# Shaping a helical minibinder against GreA

A phenylalanine, set beside a proline in a surface loop, is the landmark of this site on GreA, a transcription elongation factor from Bacilli. The binder was a 72-residue, three-helix miniprotein. Plausible as they may look, all the structures and binding effects here were computed, not measured.

Target sequence: MVDKVYPMTLEGKEKLENELEELKTVKRKEIVERIKIARGFGDLSENSEYESAKDEQAFVEGRITTIETMIRFAQIIDNNGVDKDEVSIGKSITFIEMPDGEEETYTIVGSAEADPFSGKISNESPIAKSLIGKKLGEMATVSTPGGDMEVKIVKVS

Starting binder: RRRRILSRLRILFILLWLQSGIKDPGIARRMFDEFERFMRTADRLLRADPDIPYEELKRDLREMVDDFLAAQ

Structure prediction before any mutation:
């Protein structure tokens, strides 16, 4: 029996709960209506709006199931015992690529919330693993296909 | 400004690559080669038009990564 838990902060859980409510009360209803309208065109096998609506329906229902599971098995992480300068889940980390990179800020979140495009990295990703436990001013090295990238932690919040 | 945008794109690519979980050295090398081509193009575009919004190049990078991963 695999025992799966989803570490997250209380704020992270609240964001998931808000997304779940929107999916259930707004998005699901919108998609059902889109499908009904698309069916009015008669030939469903060649109706691009029907196919697009069905694809979004599958995405929305899958996301709902995923979020419900994460909330049900959430493990709330309390950072009270963690040094203010120490990297941990739920914190925003500003780092620079040495020697002359720009500051970049990313928030470490649970895997289900991760999206680097939106500034969120998974606590299970290689870069987060190399950063968690380190403190302001410390260095971490990340292996990439182009070589090692060295980053310096310049802010933890 | 050009250096800052290119640096931000590099970091974003690294993070997207790490999230992808690609372990095969051949696939990883091809993805990095595609990224270097993207960066040379972005550099040329920024030299010709320094006012190109970062968000436009960021979106283009996301599309390149998504297209590459879909082809694997």
């Amino acid at each position: 029996m695999v025992d799966k838990v989803y570490p997250m902060t209380l704020e992270g859980k609240e964001k998931l709960e808000n997304e779940l409510e929107e999916l259930k009360t707004v998005k699901r209803k919108e998609i059902v209506e889109r499908i009904k309208i698309a069916r009015g065109f008669g030939d469903l096998s060649e109706n691009s709006e029907y196919e697009s609506a069905k694809d979004e329906q599958a995405f929305v229902e899958g996301r709902i199931t995923t979020i419900e599971t994460m909330i049900r098995f959430a493990q709330i992480i309390d950072n009270n015992g963690v040094d203010k300068d120490e990297v941990s889940i739920g914190k925003s980390i500003t780092f620079i690529e040495m020697p002359d990179g720009e500051e970049e800020t990313y928030t470490i979140v649970g895997s289900a919330e991760a999206d680097p495009f939106s500034g969120k990295i998974s606590n299970e990703s290689p870069i987060a693993k190399s950063l968690i436990g380190k403190k302001l001013g410390e260095m971490a090295t990340v292996s990439t296909p182009g070589g090692d990238m060295e980053v310096k932690i310049v802010k933890v919040s | 400004r050009r250096r800052r945008i290119l640096s931000r794109l590099r970091i974003l690519f690294i993070l997207l690559w790490l999230q992808s979980g690609i372990k095969d050295p051949g696939i990883a090398r091809r993805m990095f080669d595609e990224f270097e081509r993207f960066m040379r193009t972005a550099d040329r575009l920024l030299r010709a038009d320094p006012d190109i919004p970062y968000e436009e190049l960021k979106r283009d990078l996301r599309e390149m990564v998504d297209d590459f991963l879909a082809a694997q």

Each design was made from, and compared with, the current lead, initially the starting binder.

## Around the two proline loops

Leu12→Ala shortened a helix 1 side chain that lay against GreA's Pro116 and Phe117. It was predicted to weaken binding greatly. No reliable placement of the binder emerged, so new contacts could not be read, but alanine was probably too small to cover those rings.

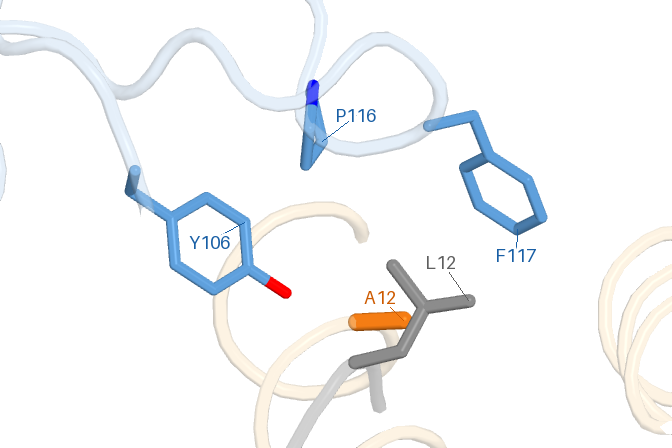
Leu12→Ala near Tyr106, Pro116 and Phe117, with the old side chain gray, the new one orange and target residues blue. Dashes in these pictures mark polar contacts in a single prediction; the text goes by what most predictions agree on, which may be fewer bonds.

Trp17→Ser replaced the helix 1 indole resting on the target's Pro145. This design came out behind in the prediction, and its position on GreA was uncertain. Aromatic rings stack well on proline, which serine presumably could not imitate.

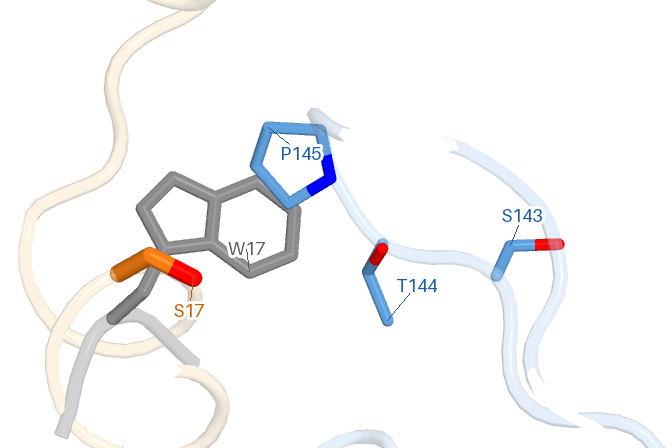
Trp17→Ser beside GreA's Ser143, Thr144 and Pro145.

In helix 2, Phe32→Leu changed a residue touching GreA's Pro145 and Gly146. Predicted binding was essentially unchanged, and phenylalanine stayed. Leucine only grazed that loop, and binder Arg8 lost its salt bridge, suggesting some tolerance at the edges of the site.

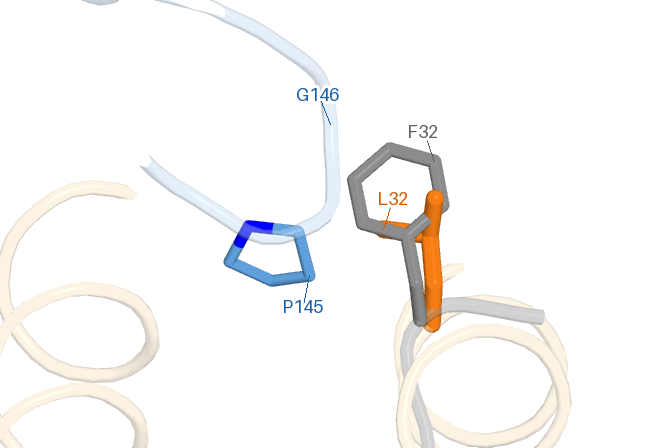
Phe32→Leu next to the target's Pro145 and Gly146.

Leu16→Ala trimmed a helix 1 residue that leaned on GreA's Pro116. The mutation was predicted to strengthen binding greatly, and this became the current lead. Ala16 met the target's Phe117 instead, as did Leu61 and Val65 of helix 3, while binder Leu18 reached GreA's Val142. Although some other contacts lapsed, removing bulk apparently let the helices settle around Phe117.

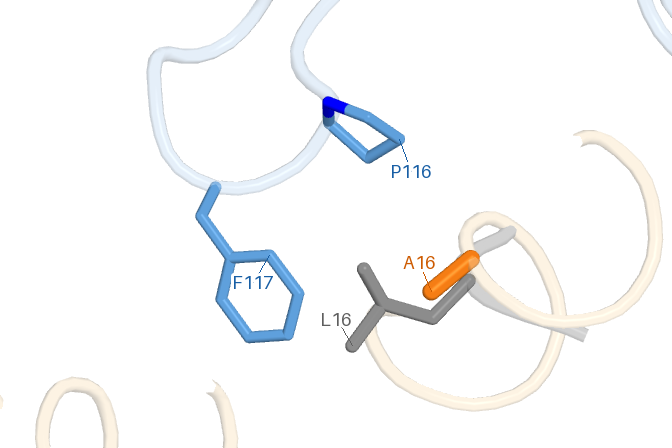
Leu16→Ala facing GreA's Pro116 and Phe117.

## The acidic edges

Arg62→Tyr replaced a helix 3 arginine that paired with the target's Asp115 and lay along Phe117. The result was expected to be a much weaker binder. Tyrosine still touched Phe117, but the salt bridge disappeared and binder Val65 left the ring. Packing alone seemingly could not replace the charge.

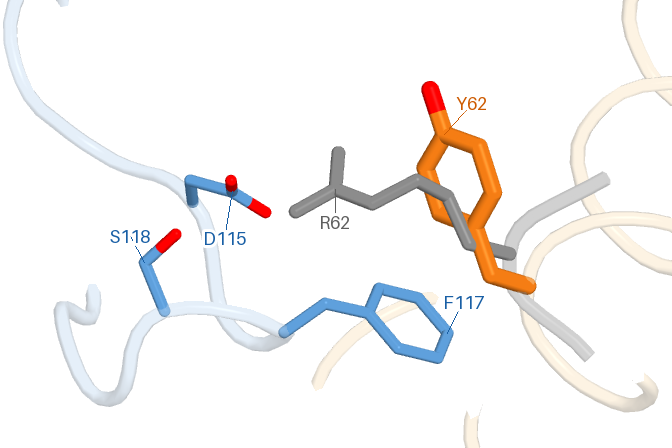
Arg62→Tyr with GreA's Asp115, Phe117 and Ser118.

On helix 1, Arg8→Leu exchanged the salt-bridge partner of GreA's Glu104 for a hydrophobic residue. It was predicted to impair binding. Leucine remained against the glutamate, but offered its carboxylate no countercharge, the likely source of the penalty.

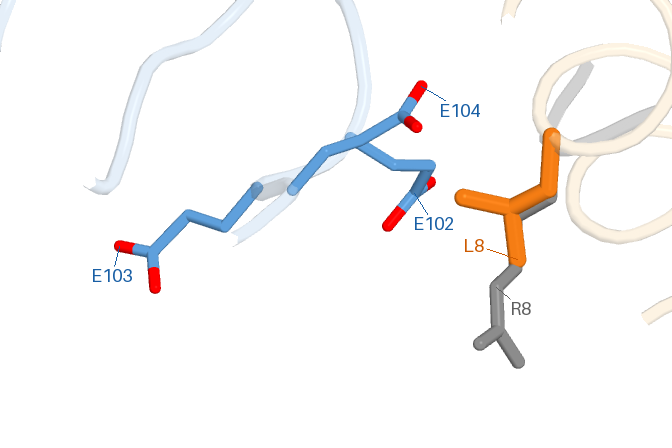
Arg8→Leu opposite the target's Glu102, Glu103 and Glu104.

Ala16→Ser/Arg62→Glu altered residues that both touched GreA's Phe117, the arginine also pairing with Asp115. Together they were predicted to destabilize the complex. Serine scarcely reached the loop, while glutamate stayed on Phe117 and brought negative charge close to Asp115. Repulsion was a plausible cause, though the mutations' effects could not be separated.

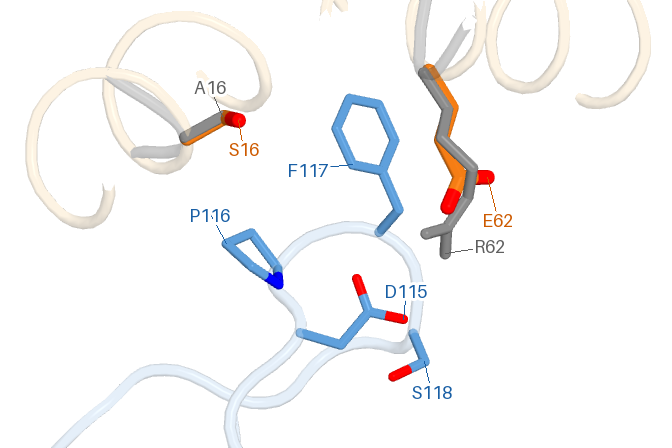
Ala16→Ser/Arg62→Glu around GreA's Asp115, Pro116, Phe117 and Ser118.

## The strand surface under helix 1

Ile11→Val removed a methyl group from a side chain sitting on the target's Phe95 and Glu97. This was predicted to improve binding and was carried forward alongside Ala16. Valine kept those contacts, while binder Arg8 gained GreA's Glu102 and binder Ile14 gained Thr144. The smaller branched residue may have seated the helix more comfortably.

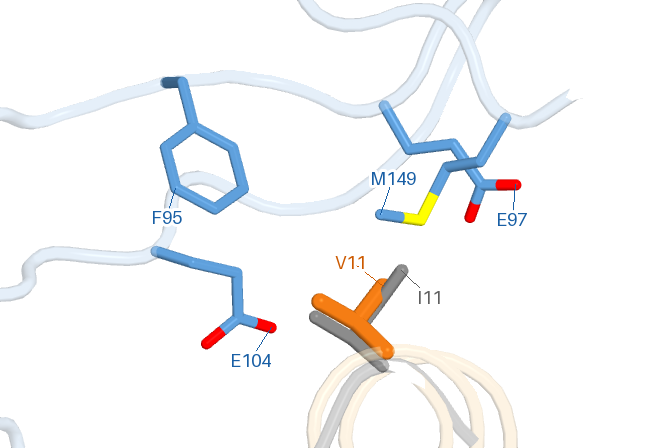
Ile11→Val among GreA's Phe95, Glu97, Glu104 and Met149.

Val11→Gly took away that side chain, which still contacted GreA's Phe95 and Glu97. The design came out far behind in the prediction, with no dependable bound arrangement. Glycine probably left a gap and loosened the helix, so the position seemed to need a compact side chain that still filled the space.

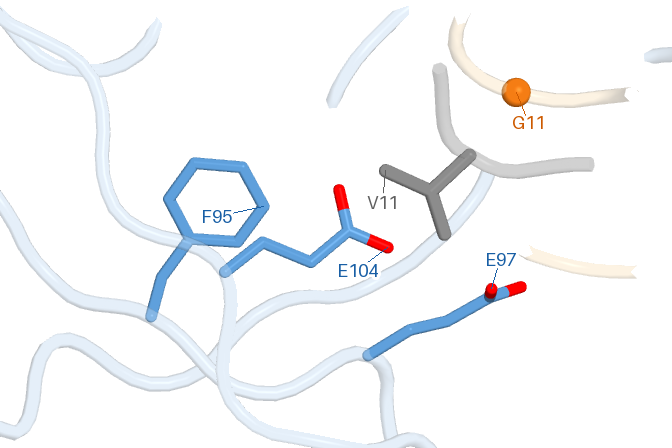
Val11→Gly over the target's Phe95, Glu97 and Glu104.

Leu15→Phe enlarged the binder residue lying against GreA's Tyr106 and Ile127. It was predicted to destabilize the complex severely. The ring kept those neighbors and also reached the target's Phe95, Pro116, Ile121 and Met149. These contacts did not explain the loss, though crowding was one possibility.

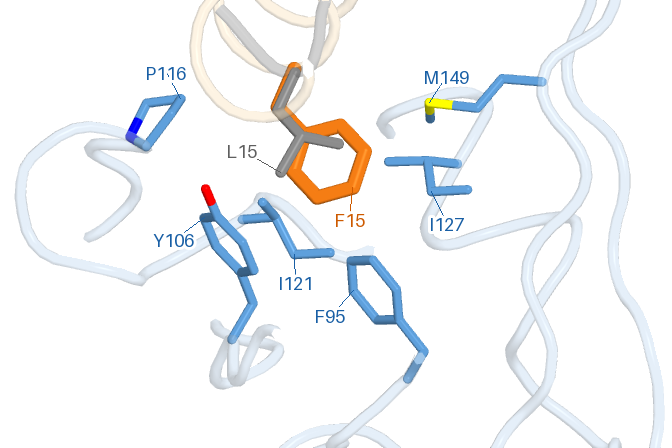
Leu15→Phe amid GreA's Phe95, Tyr106, Pro116, Ile121, Ile127 and Met149.

## The end of helix 1 and neighboring helix 3

Trp17→Tyr/Gln19→Glu changed the aromatic residue on GreA's Thr144 and Pro145 and the glutamine on Pro116. The pair was predicted to stabilize the complex, and both joined the current lead. Tyr17 retained Pro145, while Glu19 touched the target's Ala114, Pro116 and Ser122 and hydrogen-bonded to the Ser122 backbone. Carboxylates are good acceptors for backbone amides, so that bond may have helped, but neither mutation was tested alone.

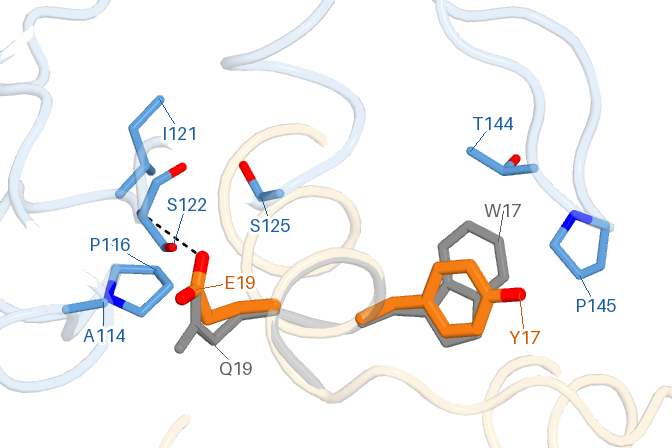
Trp17→Tyr/Gln19→Glu with target residues including Ala114, Pro116, Ser122 and Pro145.

Leu61→Phe/Arg62→Ile replaced adjacent helix 3 residues on GreA's Phe117, including the partner of Asp115. A large weakening of binding was predicted. Ile62 touched Phe117 but could form no salt bridge, and Phe61 hardly met the ring. The lost charge was a likely contributor, as with the other replacements of Arg62.

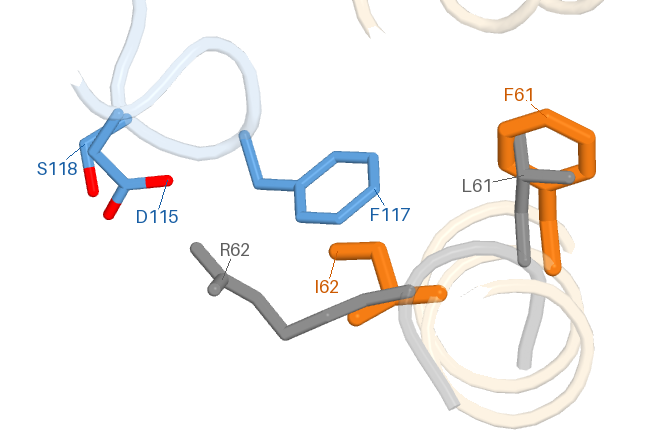
Leu61→Phe/Arg62→Ile beside GreA's Asp115, Phe117 and Ser118.

Glu19→Leu put a nonpolar side chain where glutamate had contacted the target's Ala114, Pro116 and Ser122. This design was expected to be a weaker binder. Leucine held on to Ala114 and Pro116 but lost Ser122, supporting the idea that the backbone hydrogen bond mattered.

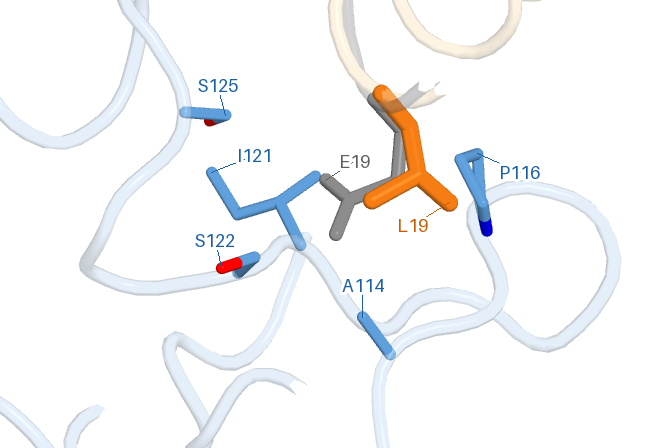
Glu19→Leu near GreA's Ala114, Pro116, Ile121, Ser122 and Ser125.

Leu18→Gln/Glu19→Gln swapped the leucine on GreA's Pro126, Ile127 and Val142, along with the glutamate bonded to Ser122. The combination was predicted to impair binding. Gln18 made a hydrogen bond to the Ile127 backbone but lost Val142, and Gln19 kept only Pro116. The new bond apparently did not repay what the two positions had given up.

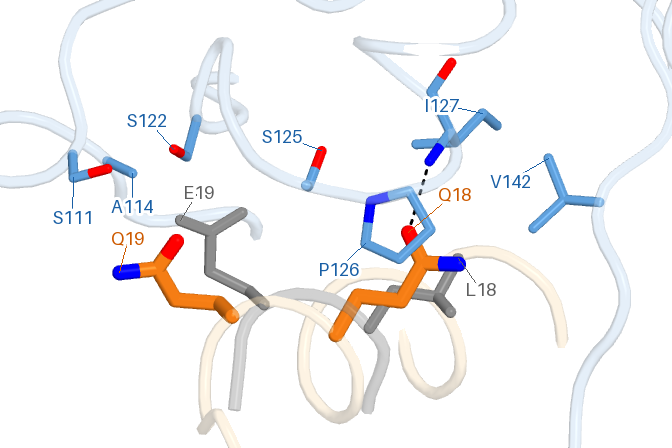
Leu18→Gln/Glu19→Gln with target residues including Ser122, Pro126, Ile127 and Val142.

## Aromatic contacts and the rim

Leu61→Phe, this time alone, changed a helix 3 contact with the target's Phe117. It came out behind in the prediction. The new ring still touched Phe117, so the contacts gave no clear cause; leucine may simply have fitted better. The larger drop when Arg62→Ile was included suggested a separate cost for losing the arginine.

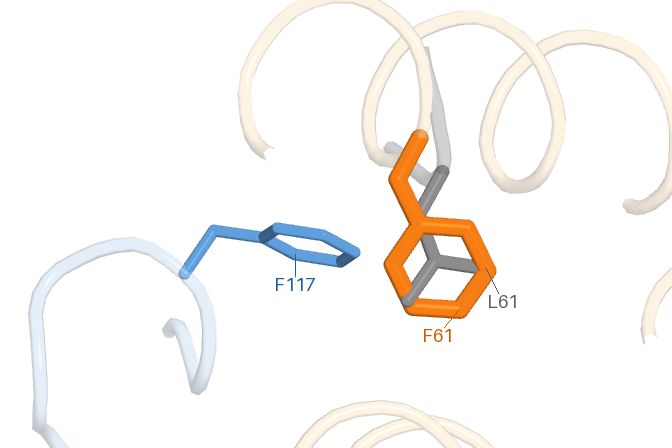
Leu61→Phe against GreA's Phe117.

Leu15→Phe was also made in the lead carrying Tyr17 and Glu19, where leucine still met GreA's Tyr106 and Ile127. It was predicted to weaken binding, though less sharply than before. The ring added the target's Phe95 and Met149, but binder Arg8 lost its salt bridge and Val11 left GreA's Glu97. The extra bulk may have nudged helix 1 out of place.

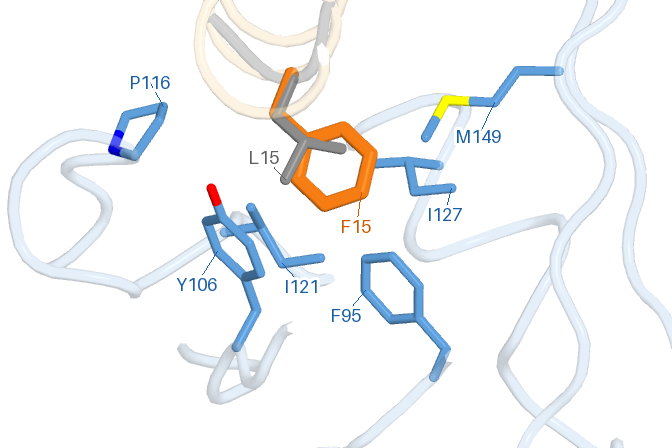
Leu15→Phe with target residues including Phe95, Tyr106, Ile127 and Met149.

Ser7→Ala removed the hydroxyl from a helix 1 residue that only brushed GreA's Glu97, Gly101 and Glu102. The prediction was about level with the current lead, and serine was retained. Alanine made no consistent target contact, so this position probably contributed little.

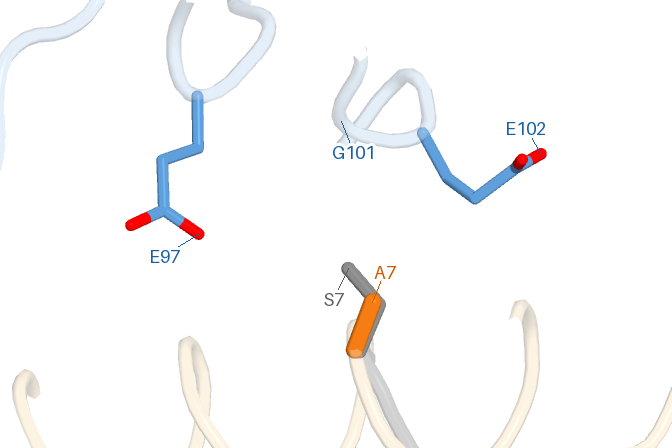
Ser7→Ala near GreA's Glu97, Gly101 and Glu102.

## The whole interface

The best design overall carried Ile11→Val/Leu16→Ala/Trp17→Tyr/Gln19→Glu. It had a confidently modelled interface and was expected to be a much stronger binder than the start.

Final binder: RRRRILSRLRVLFILAYLESGIKDPGIARRMFDEFERFMRTADRLLRADPDIPYEELKRDLREMVDDFLAAQ

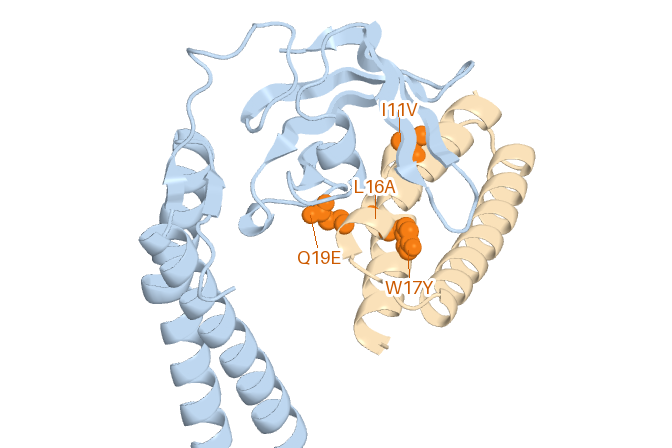
The final complex, with GreA pale blue, the binder pale orange and side chains that differ from the start as orange spheres.

The predictions favored a carefully sized hydrophobic face on helix 1: valine at 11 over GreA's Phe95, alanine at 16 beside Phe117, and leucines at 12, 15 and 18 against Pro116, Tyr106 and Ile127, respectively. Binder Lys58, Leu61, Arg62 and Val65 completed the enclosure of Phe117, and an aromatic residue at 17 covered the target's Pro145.

Around that face, they favored arginines at 8 and 62 for GreA's Glu104 and Asp115, and glutamate at 19 for the Ser122 backbone. Binder positions 7 and 32 tolerated the substitutions tried. The predictions argued against removing the charges at 8, 19 or 62, stripping down the side chains at 11, 12 or 17, and using leucine at 16 or phenylalanine at 15 or 61, even where the larger residue touched more of the target.